# Mutations in a minibinder against a Tox-PL-2 domain protein

The target was a Tox-PL-2 domain-containing protein from Cyanobacteriota.

Target sequence: MDCAQAIQDYLMAYGIPGKKNQLYTGDSVGRDSYIYDDSIGGDAISTNGYHAGIAVVIQNQETVFDNHYPDGIDRESWMANLIFPSRLYLNRPFQVTEVPF

Starting minibinder: MSFRERARALGFSEEEVDYLSSLHEFFASVSRGVLRAAEQGDENAQRIAEAARQERANVLENAERARRQ

In silico complex, binder last:
């Protein structure tokens, strides 16, 4: 299920501003297509190199909602928790696209 | 009557019931996650909490409306 899209849809319907944060590892089929959440552990949360979260400003800070953080997490922690092999071993960052709505 | 039982009574498939149930619980989590900020007066949090409660309450009605389009 794509919870990020569901959140974006309802925020737009209620006129609540936010941003879609789309992350891409740079590889949709290779080893870097697997994204893990270090705070949860276990199986990959994405197998196609893409993951998205919806950011809204709460108390002057961006809070992100996604499939694994339906109750929200600050954006800095959200990004820090997400891992793919080249990020871990080669210090390569996610490609980040922010789309305001 | 449970949310799933209500969804089935409206003729949604098991795949649709699973999706709608997940959405219903997701909105509950969103509302809960912003609750403290909303109680402390953050206007954005208050609007998000209210919208999430309304969406949760209306999941099945909205799904029926979408099915008819």
């Amino acid at each position: 299920m794509d919870c990020a899209q569901a959140i974006q849809d309802y925020l737009m319907a209620y006129g609540i501003p936010g941003k879609k944060n789309q992350l891409y590892t740079g590889d949709s089929v290779g080893r870097d297509s697997y994204i893990y959440d270090d705070s949860i552990g276990g199986d990959a949360i994405s197998t196609n190199g893409y993951h998205a979260g919806i950011a809204v400003v709460i108390q002057n800070q961006e809070t992100v909602f996604d499939n694994h953080y339906p109750d929200g997490i600050d954006r800095e922690s959200w990004m820090a928790n997400l891992i793919f092999p080249s990020r871990l071993y080669l210090n390569r960052p996610f490609q980040v696209t922010e789309v305001p709505f | 009557m449970s949310f799933r039982e209500r969804a089935r009574a409206l003729g949604f498939s098991e795949e649709e019931v699973d999706y709608l149930s997940s959405l219903h619980e997701f909105f509950a989590s969103v509302s809960r996650g912003v609750l403290r900020a909303a109680e402390q007066g953050d206007e954005n949090a208050q609007r998000i909490a209210e919208a999430a409660r309304q969406e949760r309450a209306n999941v099945l009605e909205n799904a029926e409306r979408a099915r008819r389009q």

All structures and binding effects described here were computed, and none was measured.

## Lysine in place of Val30

The first variant put lysine in place of Val30, in the binder's second helix. The valine rested against the target's Phe65 and shared a backbone-to-backbone hydrogen bond with its Pro70. Predicted binding was about the same, so the starting design remained the incumbent, the best design so far.

The lysine hydrogen-bonded to the Pro70 backbone but gave up Phe65. Elsewhere, the binder's Phe26 and Val34 lost contacts, while its Tyr19 and Ser22 gained some on the target helix carrying Cys3, Ala6 and Asp9. These shifts may have cancelled out.

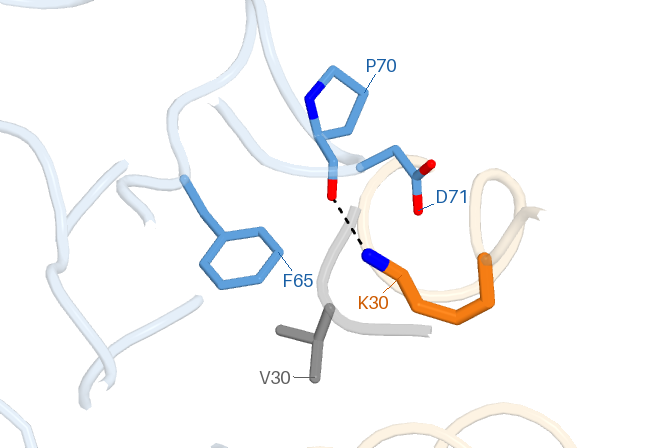
Lysine in place of Val30 near Phe65, Pro70 and Asp71, with the old binder overlaid on the new pose, the old side chain gray, the new one orange and target residues blue. Only one of the repeated predictions is pictured each time, with dashes for its possible hydrogen bonds; the discussion ignores those that don't recur across predictions.

## Leucines in place of Ala37 and Arg47

The binder's Ala37 touched the target's Gln59. Arg47, in the third helix, lay against the target's Ile16 and hydrogen-bonded to the backbone of Tyr14 and Gly15. With leucine at both positions, the variant was a poorer predicted binder and was dropped.

It could not be placed reliably on the target. A branched hydrocarbon may suit neither polar neighborhood, but the two mutations' effects could not be separated.

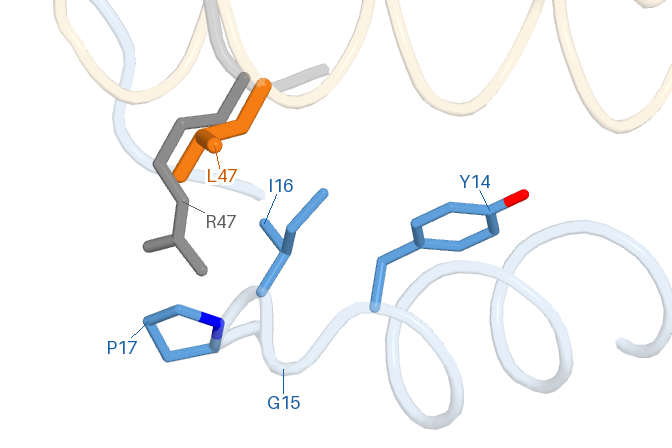
Leucine in place of Arg47, with target residues Tyr14, Gly15, Ile16 and Pro17.

## Tyrosine in place of Asp42

Asp42, in the loop joining the binder's second and third helices, touched the target's Ile58 and Gln59 and hydrogen-bonded to the Gln59 backbone. Tyrosine here gave a poorer predicted binder, and the aspartate stayed.

No dependable pose emerged. A short carboxylate is well shaped to accept a hydrogen bond from a nearby backbone, and a bulky aromatic ring probably could not reproduce that geometry.

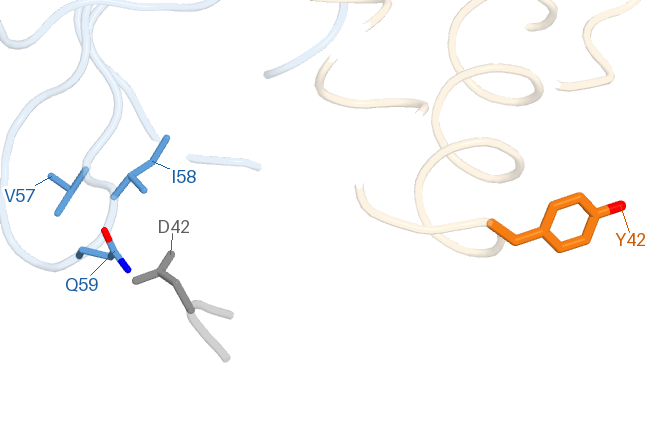
Tyrosine in place of Asp42, overlaid on the earlier pose beside the target's Val57, Ile58 and Gln59.

## Proline in place of Arg47, aspartate in place of Glu55

Both mutations fell in the binder's third helix. Proline replaced Arg47, the partner of the target's Tyr14, Gly15 and Ile16. Aspartate replaced Glu55, which lay against the target's Tyr10 and Tyr14 and hydrogen-bonded to the latter. The pair made a poorer predicted binder and was discarded.

The pose was uncertain. Proline lacks the amide hydrogen that helical bonding uses, and aspartate has less reach than glutamate, so either could have been responsible.

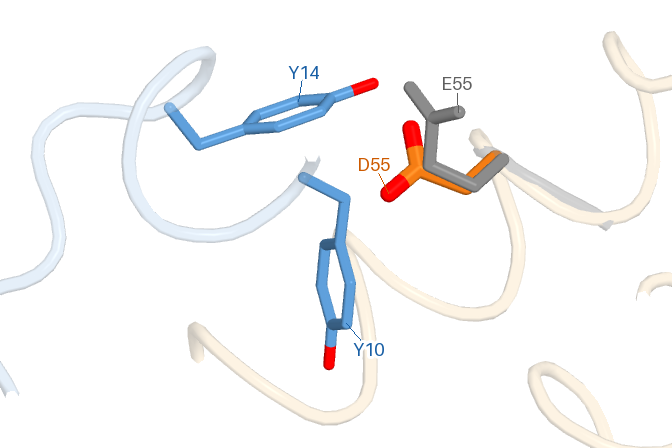
Aspartate in place of Glu55, overlaid on the earlier pose beside the target's Tyr10 and Tyr14.

## Lysine in place of Gly33

Gly33, in the binder's second helix, only grazed the target's Asp71. With lysine in its place, the variant was a comparable predicted binder, and the incumbent stood.

A salt bridge to Asp71 might seem plausible, but the pose was too uncertain to show one or to explain the result.

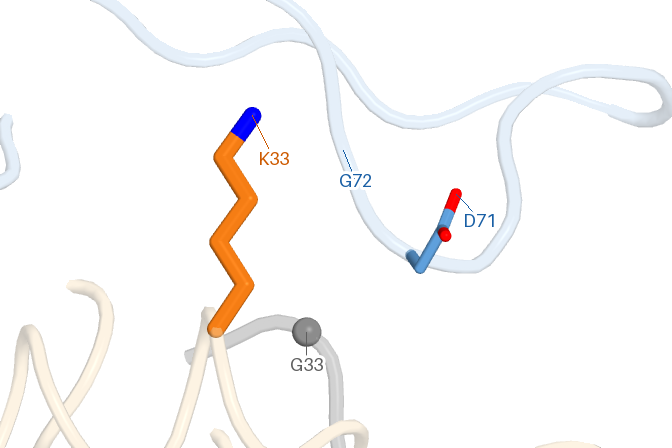
Lysine in place of Gly33, overlaid on the earlier pose beside the target's Asp71 and Gly72.

## Lysine in place of Ala37

This variant put lysine in place of the binder's Ala37, which touched the target's Gln59. It was neither a better nor a poorer predicted binder and was not kept.

The lysine reached the target's Ile58 as well as Gln59, while the binder's Val34 lost Ile58, and smaller gains and losses appeared elsewhere. The position apparently had room for a long, flexible side chain, which largely took over a neighbor's contact.

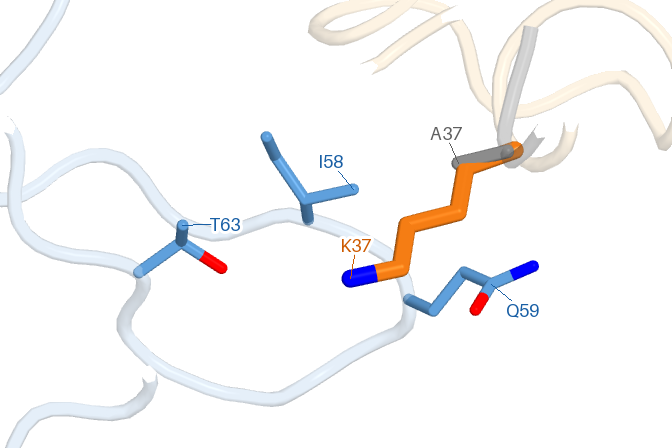
Lysine in place of Ala37, with target residues Ile58, Gln59 and Thr63.

## Valine in place of Ala51, glutamate in place of Gln54

In the binder's third helix, Ala51 sat against the target's Tyr10 and Tyr14, and Gln54 both touched and hydrogen-bonded to Tyr14. Substituting valine and glutamate, respectively, yielded a similar predicted binder, leaving the incumbent in place.

Valine kept both tyrosine contacts, whereas glutamate only brushed Tyr14. The binder's Arg47 also lost its bond to the target's Gly15. The tyrosines seemed to accommodate a slightly larger nonpolar group, though a gain there could have masked a loss at position 54.

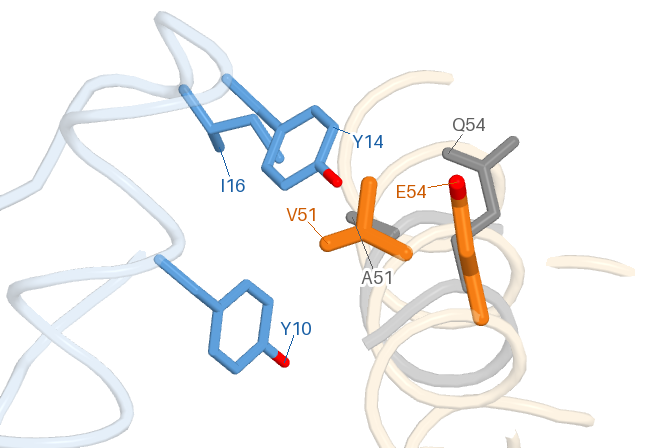
Valine in place of Ala51 and glutamate in place of Gln54, with the target's Tyr10, Tyr14 and Ile16.

## Lysine in place of Arg47

Here lysine replaced the binder's Arg47, which met the target's Ile16 and the backbone of Tyr14 and Gly15. Predicted binding hardly changed, and arginine was retained.

Lysine preserved the Ile16 contact and the Gly15 hydrogen bond, though not the bond to Tyr14, and some packing along the binder's second helix was lost. A long aliphatic stem with a positive tip was probably enough for this site.

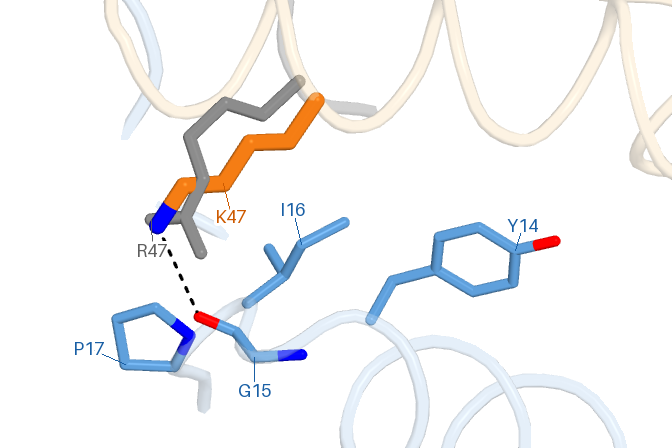
Lysine in place of Arg47, with target residues Tyr14, Gly15, Ile16 and Pro17.

## Isoleucine in place of Ala45

Ala45, early in the binder's third helix, made only marginal contact with the target's Ile58. Isoleucine in its place produced a poorer predicted binder and was rejected.

The model gave no trustworthy pose. Although the neighboring surface was hydrophobic, there may have been too little room for a beta-branched side chain, which also favors a helix less than alanine does.

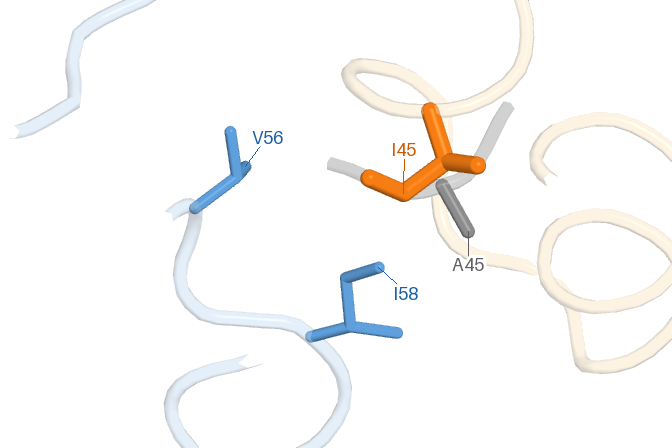
Isoleucine in place of Ala45, with the target's Val56 and Ile58.

## Valine in place of Ile48, leucine in place of Glu55

The binder's Ile48 nestled among the target's Ile16, Val56 and Ile58, while Glu55 engaged its Tyr10 and Tyr14. With valine at 48 and leucine at 55, the variant was an equivalent predicted binder and was not carried forward.

Valine reached only Val56, leucine reached only Tyr10, and the binder's Arg47 lost its hydrogen bonds to the target backbone. New contacts from the second helix to the target's Cys3, Ile7 and Pro70 may have compensated.

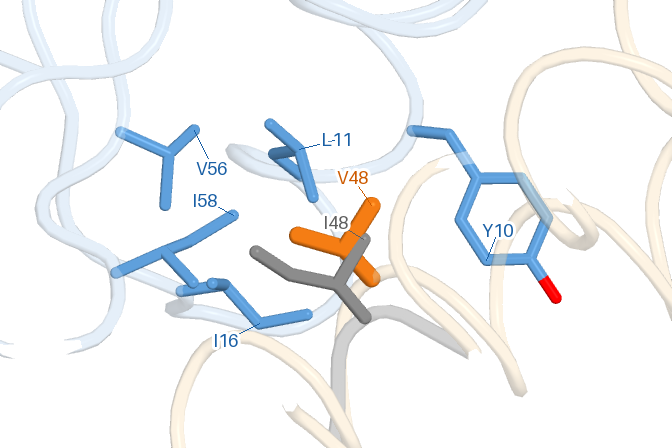
Valine in place of Ile48, with the target's Tyr10, Leu11, Ile16, Val56 and Ile58.

## Phenylalanine in place of Leu23

Leu23, in the binder's second helix, scarcely reached the target's Met1. Phenylalanine in its place gave a better predicted binder, which became the incumbent.

The ring settled against the target's Ala6, while the binder's Phe26 lost contact with Cys3. The larger side chain probably covered nonpolar surface on the target helix that leucine had left exposed.

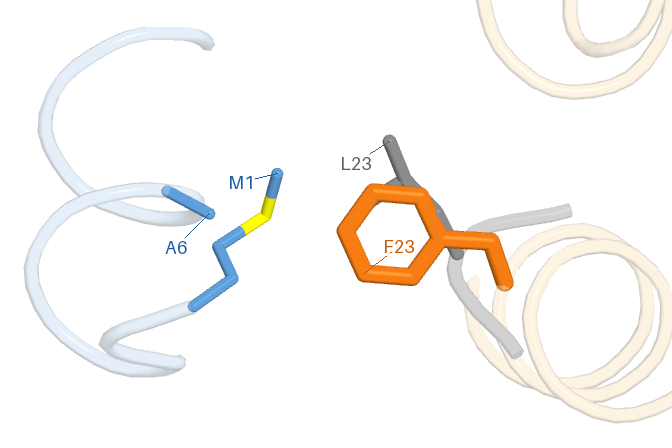
Phenylalanine in place of Leu23, with the target's Met1 and Ala6.

## Serine in place of Ala52

On the Phe23 background, serine replaced Ala52, a third-helix residue of the binder that just skimmed the target's Tyr10. This was a poorer predicted binder, so alanine remained.

Its placement was unreliable, leaving the cause unclear. Serine may have destabilized the helix or put an unsatisfied hydroxyl beside the aromatic ring.

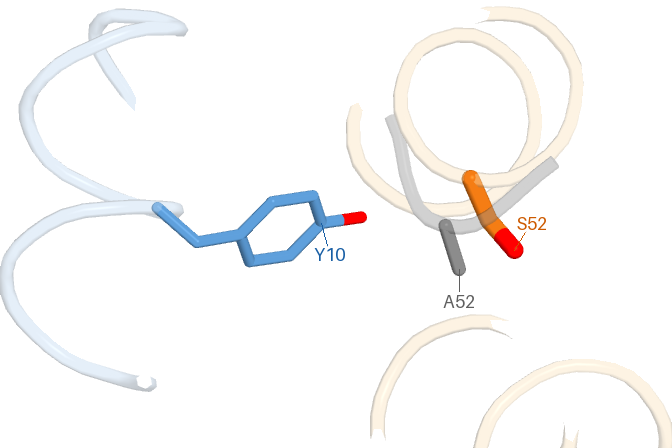
Serine in place of Ala52, with the target's Tyr10.

## Tryptophan in place of Phe27, asparagine in place of Ala51

The binder's Phe27 and Ala51 approached the target's Tyr10 from different helices, with Ala51 also touching Tyr14. Tryptophan at 27 together with asparagine at 51 made a far poorer predicted binder, and neither was kept.

No convincing pose was found. The indole could have crowded Tyr10, and the polar amide could have been ill suited to a site that had accepted alanine and valine. Neither mutation was tested alone.

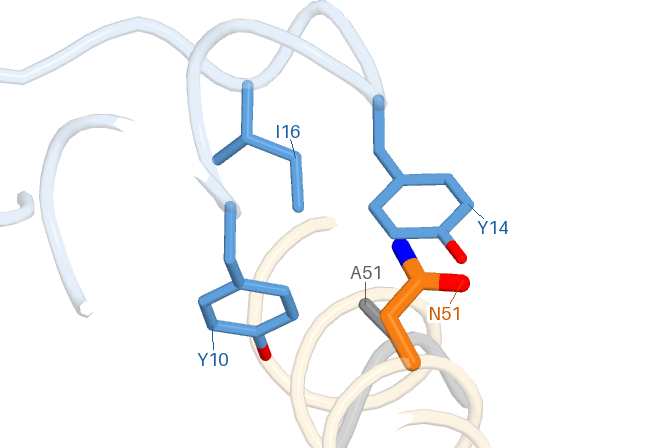
Asparagine in place of Ala51, with the target's Tyr10, Tyr14 and Ile16.

## Serine in place of Val30

In the incumbent, the binder's Val30 leaned on the target's Phe65. The variant with serine there was a poorer predicted binder and was set aside.

Its pose could not be trusted. Loss of the Phe65 contact is an incomplete explanation, since lysine had lost it without penalty in the starting design. Valine and lysine both offer more hydrocarbon than serine, which may be what mattered.

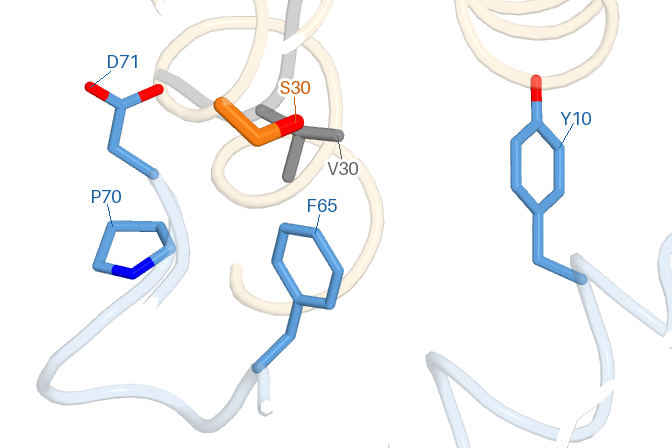
Serine in place of Val30, with the target's Tyr10, Phe65, Pro70 and Asp71.

## Methionine in place of Phe26

Phe26, in the binder's second helix, contacted the target's Ile7 and Pro70. With methionine in its place, the variant was a far better predicted binder and took over as incumbent, carrying Phe23 with it.

Methionine left Pro70 and lay along the target's Met1, Cys3, Ala6 and Ile7. The binder's Ser22, Ser29 and Val30 also gained contacts with the target's Met1, Asp71 and Ile7, respectively. A flexible, unbranched side chain probably followed this surface better than a rigid ring, letting the helix seat more closely.

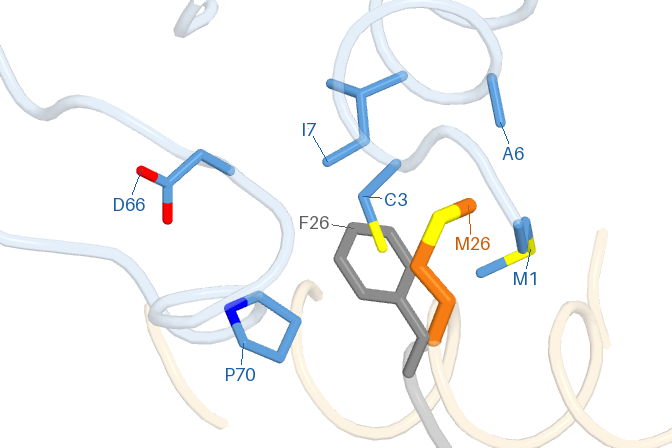
Methionine in place of Phe26, with the target's Met1, Cys3, Ala6, Ile7, Asp66 and Pro70.

## Glutamine in place of Ser22, leucine in place of Phe23

The binder's Ser22 now touched the target's Met1, and Phe23 touched both Met1 and Ala6. This variant put glutamine at 22 and returned leucine to 23. It was a better predicted binder and became the incumbent.

Both new residues contacted Met1, as did the binder's Tyr19, while position 23 let go of Ala6. With Met26 covering Ala6, the phenylalanine may have become redundant, and glutamine could offer Met1 more surface than serine. Neither mutation can be credited separately.

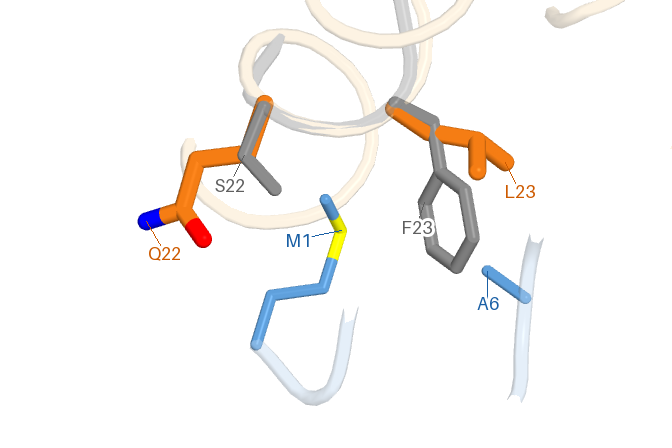
Glutamine in place of Ser22 and leucine in place of Phe23, with the target's Met1 and Ala6.

## The resulting design

That last variant was the best overall, a far better predicted binder than the start, with a confidently modelled interface. It differed from the start only by glutamine in place of Ser22 and methionine in place of Phe26.

Final sequence: MSFRERARALGFSEEEVDYLSQLHEMFASVSRGVLRAAEQGDENAQRIAEAARQERANVLENAERARRQ

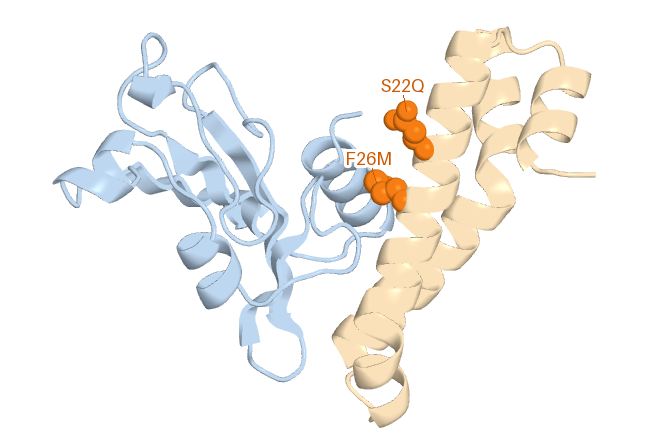
The whole final complex, with the target pale blue, the binder pale orange and side chains that differ from the start as orange spheres.

## What the predictions favored

The predictions favored close, mostly nonpolar coverage of the target's N-terminal region. The clearest preference was for flexible methionine at binder position 26, with Tyr19, Gln22 and Leu23 gathered around the target's Met1. Phenylalanine at 23 helped alongside Phe26 but proved dispensable in a design with Met26 and Gln22.

The target's Tyr10 and Tyr14 were covered by the binder's Phe27, Ala51, Ala52, Gln54 and Glu55, with small nonpolar residues suiting 51 and 52. The binder's Val30, Val34 and Ile48 supplied hydrocarbon against the target's Ile7, Phe65, Ile16, Val56 and Ile58. At the polar margins, the models favored aspartate over tyrosine at 42, against the target's Gln59 backbone, and accepted arginine or lysine at 47.

The single mutations to avoid were serine at 30 or 52, tyrosine at 42 and isoleucine at 45. Leucines at 37 and 47, proline at 47 with aspartate at 55, and especially tryptophan at 27 with asparagine at 51 were disfavored as pairs. Lysine at 30, 33 or 37 brought no predicted benefit.